User: What is the target, and where does the binder sit?

Expert: It is a bacterial YCII-related domain-containing protein. The site spans a helical surface, including acidic E11 and E18 and bulky L25, Y29 and F36, and neighbouring strands carrying F7, K49 and T84. All structures and outcomes here are computed, with no experiment behind them.

User: The target sequence is MKYVLMFVDTEEYAKELEALSPAELEDVYQRVNQWFIDHAAKIRNSGSKLQGASSATTVRLDGPEPVTTDGPFMEGKEVISGFTEIEVENLDEALRMVKTWPACPVVEIRPVES

The starting minibinder, our first template, is SDALDPRARGFAWGFSMALDVAQRRLQRDAEDGDAREALRFLSGVVEAFARGDSRQARRYFRKLKRRLKRSKNPKLRRQYLRVRRL

Binder R7 rests against target I37, R25 hydrogen-bonds to target E18's backbone, and R85 forms a salt bridge with target E26. Is the R7E, R25W, R85A variant predicted to be the better binder?

Expert: No, it is predicted comparable, so the template stays. E7 has no lasting contact, W25 keeps the backbone bond and meets target L25, and A85 touches target P22. The new nonpolar contacts may offset the lost salt bridge.

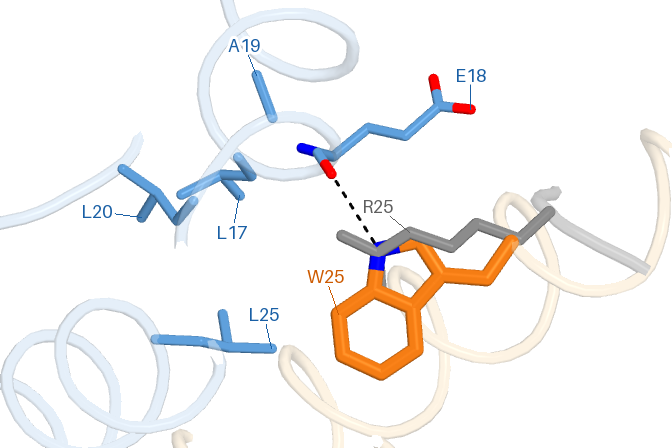
R25W near target E18 and L25, with the old side chain gray, the new one orange and target residues blue. The close-ups each come from a single predicted structure, whose polar contacts are dashed; a bond that most other predictions lack is treated as absent in the text.

User: Binder R24 forms salt bridges with target E11 and E18 and lies against target A14. Were the binder to carry R24K, how would it fare?

Expert: Likely far worse than the template. No reliable bound arrangement emerges, so there are no new contacts to describe. Lysine keeps the charge, which suggests that arginine's reach and broad guanidinium group matter for spanning both glutamates.

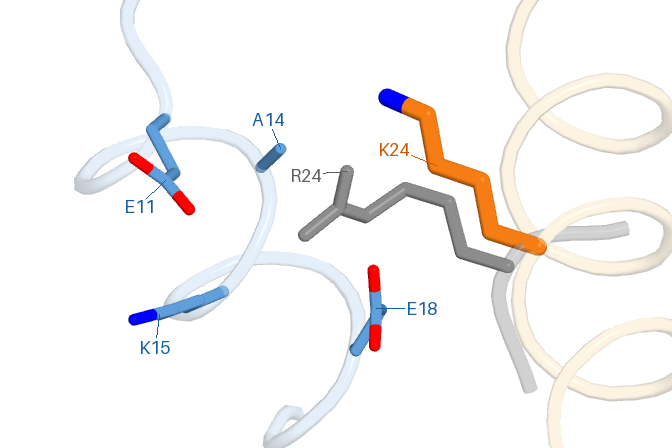
R24K with target E11, A14, K15 and E18.

User: How does R7S alone affect recognition, given binder R7's contact with target I37?

Expert: Predicted recognition looks essentially the same, and the template stays. Serine only grazes target N33 and I37, so the arginine's contact appears dispensable.

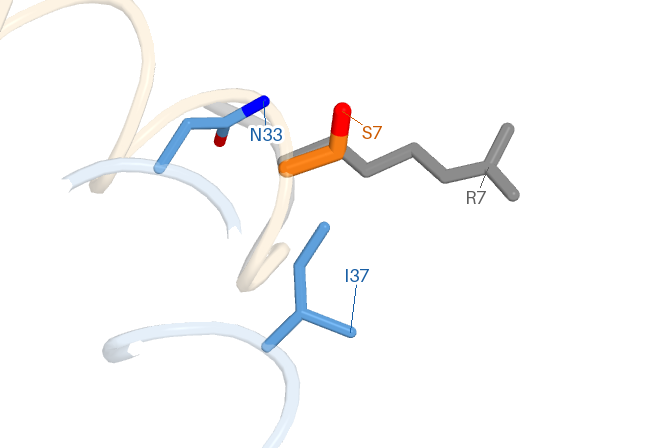
R7S with target N33 and I37.

User: Binder V46, in helix 2, touches target Q51. Would swapping the template for the V46R variant improve our hit?

Expert: Yes, a predicted improvement, and it becomes the template. R46 still touches target Q51, while binder R9 gains target I43 and loses hydrogen bonds to target N45 and T84. These contacts don't explain the gain, though added positive charge may suit this acidic target.

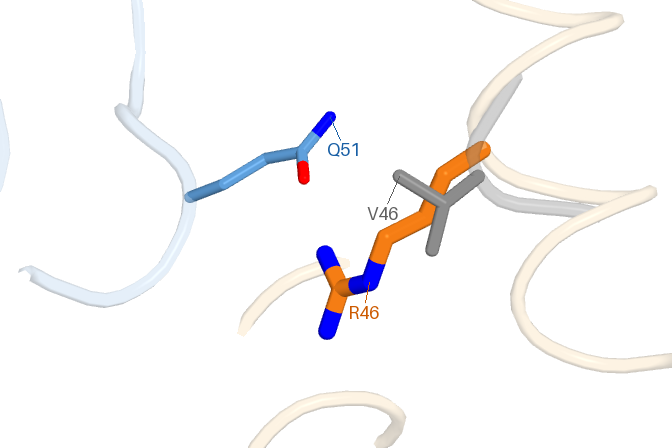
V46R beside target Q51.

User: Back to binder R24, which bridges target E11 and E18. Is the R24Y variant predicted to bind better?

Expert: No, predicted far worse. Tyrosine touches target E18 but makes neither salt bridge, and binder R9 also loses contacts. A neutral ring seems a poor partner for two carboxylates.

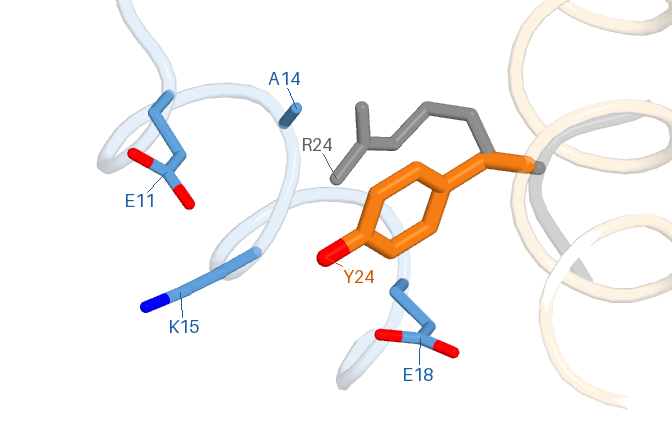
R24Y with target E11, A14, K15 and E18.

User: Binder G14 just brushes target Y29, while R82 hydrogen-bonds to target L20's backbone and touches target P22. How would a binder with G14A and R82Q fare?

Expert: Likely better than the template, so both are carried forward. Binder A14 settles against target Y29, and Q82 keeps its predecessor's contacts while adding target L25. Alanine's methyl probably fills a small gap and steadies the helix, but neither substitution is tested alone.

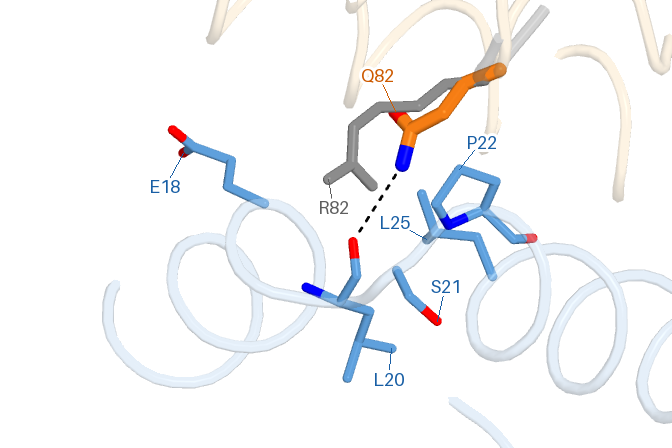
R82Q with target L20, P22 and L25.

User: Binder P6 contacts target I37 and A40, R7 contacts target I37, and M17 contacts target Y29, V32 and A103. What do P6W, R7E and M17V together do to recognition?

Expert: Predicted recognition suffers badly. Neither W6 nor E7 holds a contact, and V17 retains only target Y29. Valine is shorter than methionine and less suited to helices, while tryptophan may not fit proline's place. R7E is tolerated in an earlier combination, so suspicion falls on the other two.

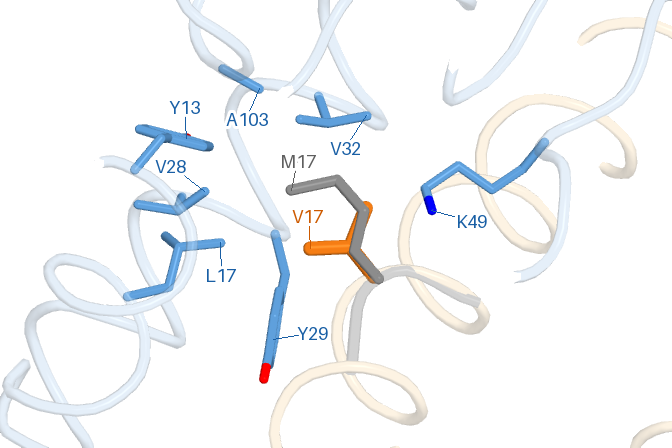
M17V with target Y29, V32 and A103.

User: Binder R9 now touches target S46, and Q82 bonds to target L20's backbone beside P22 and L25. Would the R9H, Q82M variant improve our hit?

Expert: No, it is predicted to be a lateral change, and neither is kept. H9 touches target F36 and S46 and hydrogen-bonds to the latter's backbone. M82 lies against target S21 and P22, but its side chain cannot donate a hydrogen bond. One gain may balance one loss.

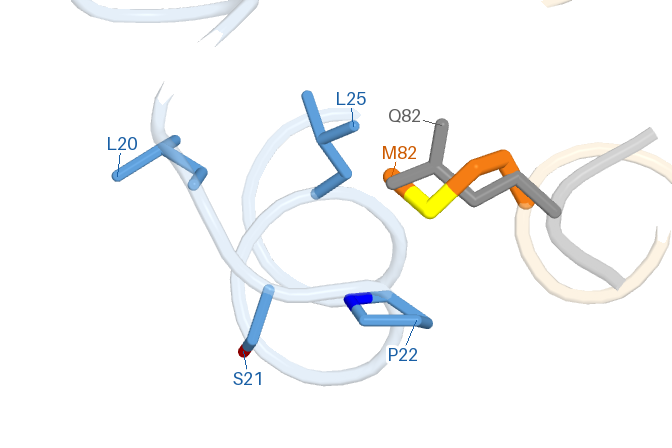
Q82M with target L20, S21, P22 and L25.

User: Binder D2 has no stable target contact, and Q82 still bonds to target L20 and touches P22 and L25. Is the D2Q, Q82K variant predicted to be better?

Expert: Yes, predicted better, and it is the new template. Q2 stays off the target, while K82 keeps glutamine's contacts and adds a bond to target E18's backbone. Lysine's ammonium group plausibly suits the carbonyls exposed where that target helix ends. Both substitutions also make the binder more positive, so the credit can't be divided.

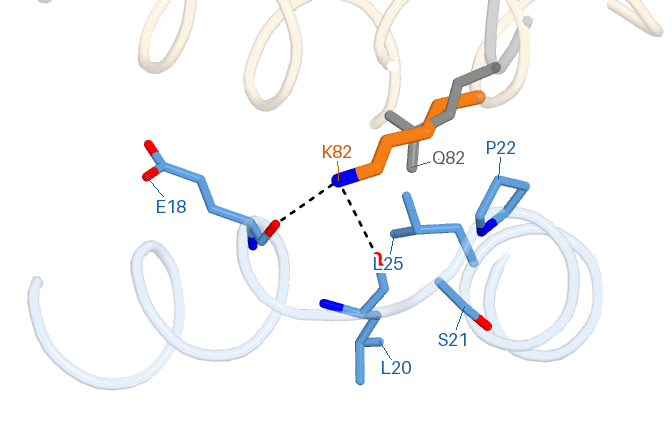
Q82K with target E18, L20, P22 and L25.

User: Binder A3 makes no lasting contact, F11 bonds through its backbone to target N33, and L86 grazes target Y29. How would A3F, F11A and L86F fare together?

Expert: Likely better than the template, so all three are carried forward. F3 finds no regular partner, A11 keeps the backbone bond, which needs no ring, and F86 rests against target Y29. That aromatic pairing is a plausible source of the gain, though no variant isolates it.

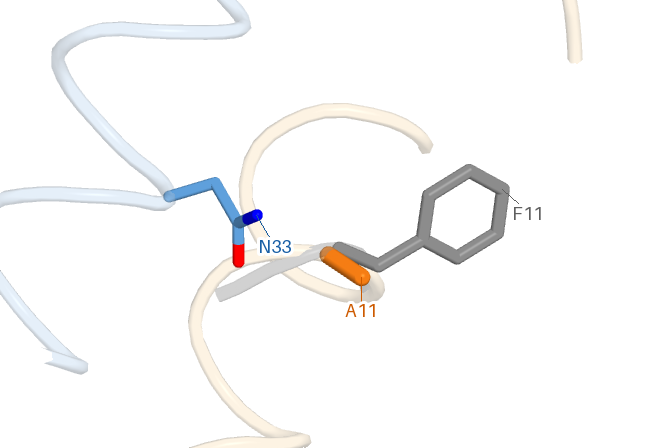
F11A beside target N33.

User: Binder R9 now touches target F36, N45 and G47 and hydrogen-bonds to target T84 and the R44 and N45 backbone. Binder W13 nestles among target F7, V32, F36, S48, K49, G82 and W101. How do R9Q and W13Q affect recognition?

Expert: Predicted recognition suffers severely. Q9 keeps only target F36, Q13 keeps only target V32, F36 and K49, and binder S16 loses its hydrogen bond to target K49. Glutamine probably cannot fill tryptophan's largely hydrophobic pocket or reproduce arginine's bonds, but the two effects aren't separated.

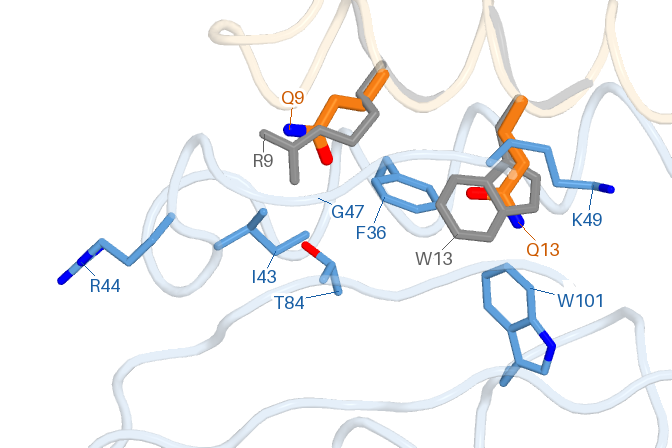
W13Q and R9Q with target F36, R44, K49, T84 and W101.

User: Binder R25 now only skims target E18, and L81 touches target P22. Would the R25A, L81A variant improve our hit?

Expert: No, the prediction is a lateral change, so the template stands. A25 loses touch with the target, while A81 still reaches target P22. Neither long side chain seems to contribute much.

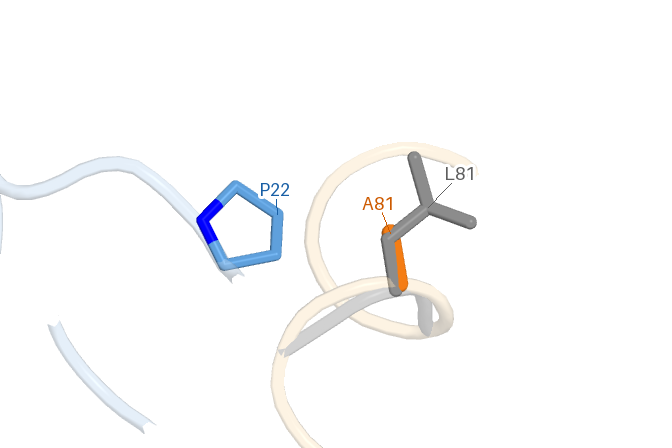
L81A beside target P22.

User: Binder L4 lightly touches target N45, R7 skims target N33, I37 and A40, and R24 bridges target E11 and E18. Is the L4R, R7N, R24I variant predicted to be better?

Expert: No, predicted worse. R4 holds no contact and N7 only grazes target N33. I24 lies against target A14 and E18 without either salt bridge, although binder R25 picks one up with target E18. Given the single substitutions at position 24, losing that arginine is the likeliest cause.

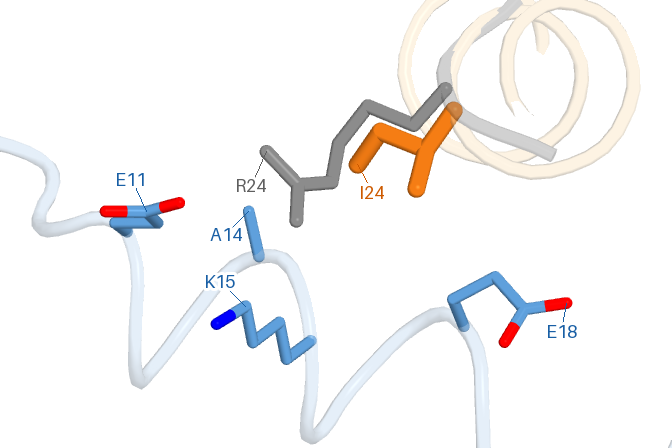
R24I with target E11, A14, K15 and E18.

User: Besides R24's two salt bridges, binder R28 makes one with target E18. How would a binder with R24M and R28A fare?

Expert: Likely worse than the template. M24 keeps the nonpolar contact with target A14 and E18, but A28 has no stable partner. Binder R25 and Q79 engage target E18 instead, apparently without making up for the lost salt bridges. R28's own share remains unknown.

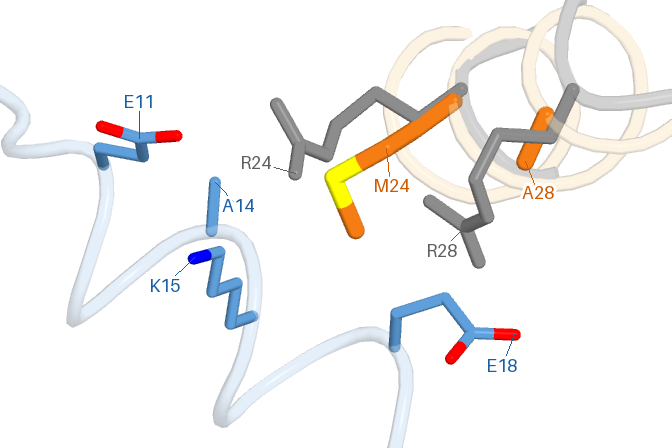
R24M and R28A with target E11, A14, K15 and E18.

User: Binder F41, in helix 2, has no persistent target contact, and L81 touches target P22. What do F41Y and L81A do to recognition?

Expert: It looks essentially the same in the prediction, and neither is kept. Y41 stays off the target and A81 again meets target P22, suggesting that a methyl group is enough there.

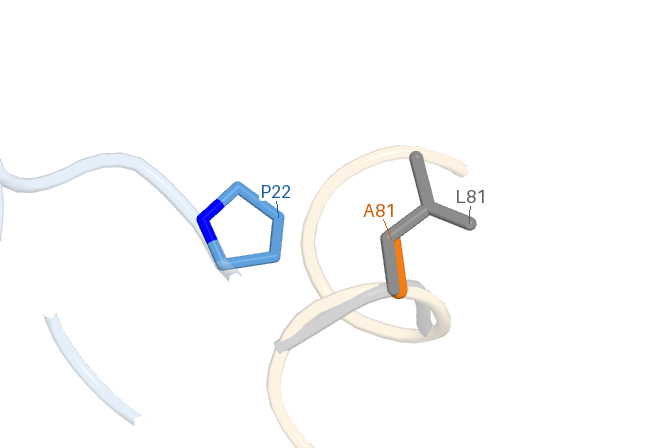
L81A next to target P22.

User: Would F41Y alone, at that same noncontacting binder position, improve our hit?

Expert: No, another predicted lateral change. The added hydroxyl finds no target partner, and binder P6's loss of contact with target I43 has no evident cost. This also suggests that L81A is about neutral in the previous variant.

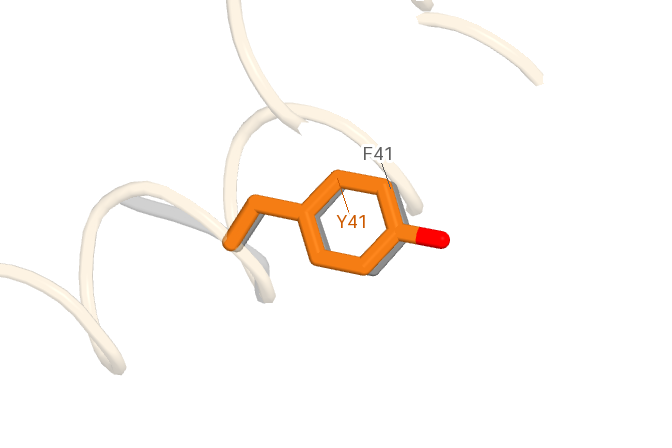
F41Y, with no target residue close enough to be drawn.

User: Which design comes out best overall?

Expert: The template carrying D2Q, A3F, F11A, G14A, V46R, R82K and L86F. It is predicted to bind far better than the start, with a confidently modelled interface.

Its sequence is SQFLDPRARGAAWAFSMALDVAQRRLQRDAEDGDAREALRFLSGVREAFARGDSRQARRYFRKLKRRLKRSKNPKLRRQYLKVRRF

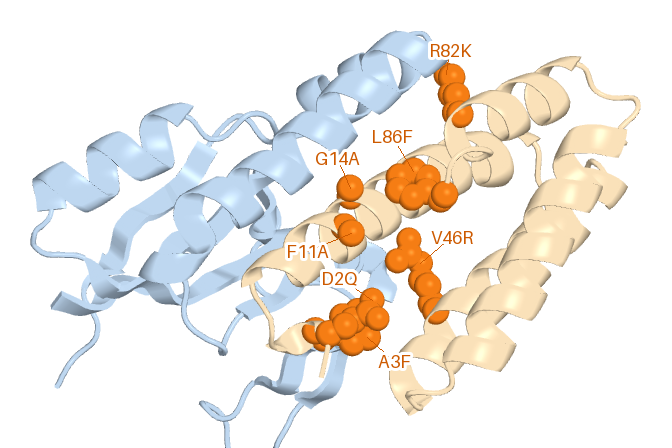
The whole final complex, with the target pale blue, the binder pale orange and side chains that differ from the start as orange spheres.

User: So what does this target want from a binder?

Expert: The predictions favor an interface carried by binder helix 1. The clearest preference is arginine at 24, spanning target E11 and E18, with binder R28 alongside. They also favor keeping binder W13 in the pocket lined by target F7, F36 and W101, R9 bonding to the adjacent target backbone, M17 against target Y29 and V32, and P6 by target A40, though the evidence for these comes from combined substitutions. Binder S16 and D20 pair with target K49 but are never varied.

Around that core, the favored designs have arginine at binder position 46 and, as parts of combinations, alanine at 14 and phenylalanine at 86 against target Y29, plus lysine at 82 bonding to the backbone of target E18 and L20. Binder positions 7, 25, 41 and 81 appear tolerant.

The predictions argue against replacing binder R24, even with lysine, against shrinking R9 and W13 together, and against combining a bulky residue at 6 with a short, branched one at 17.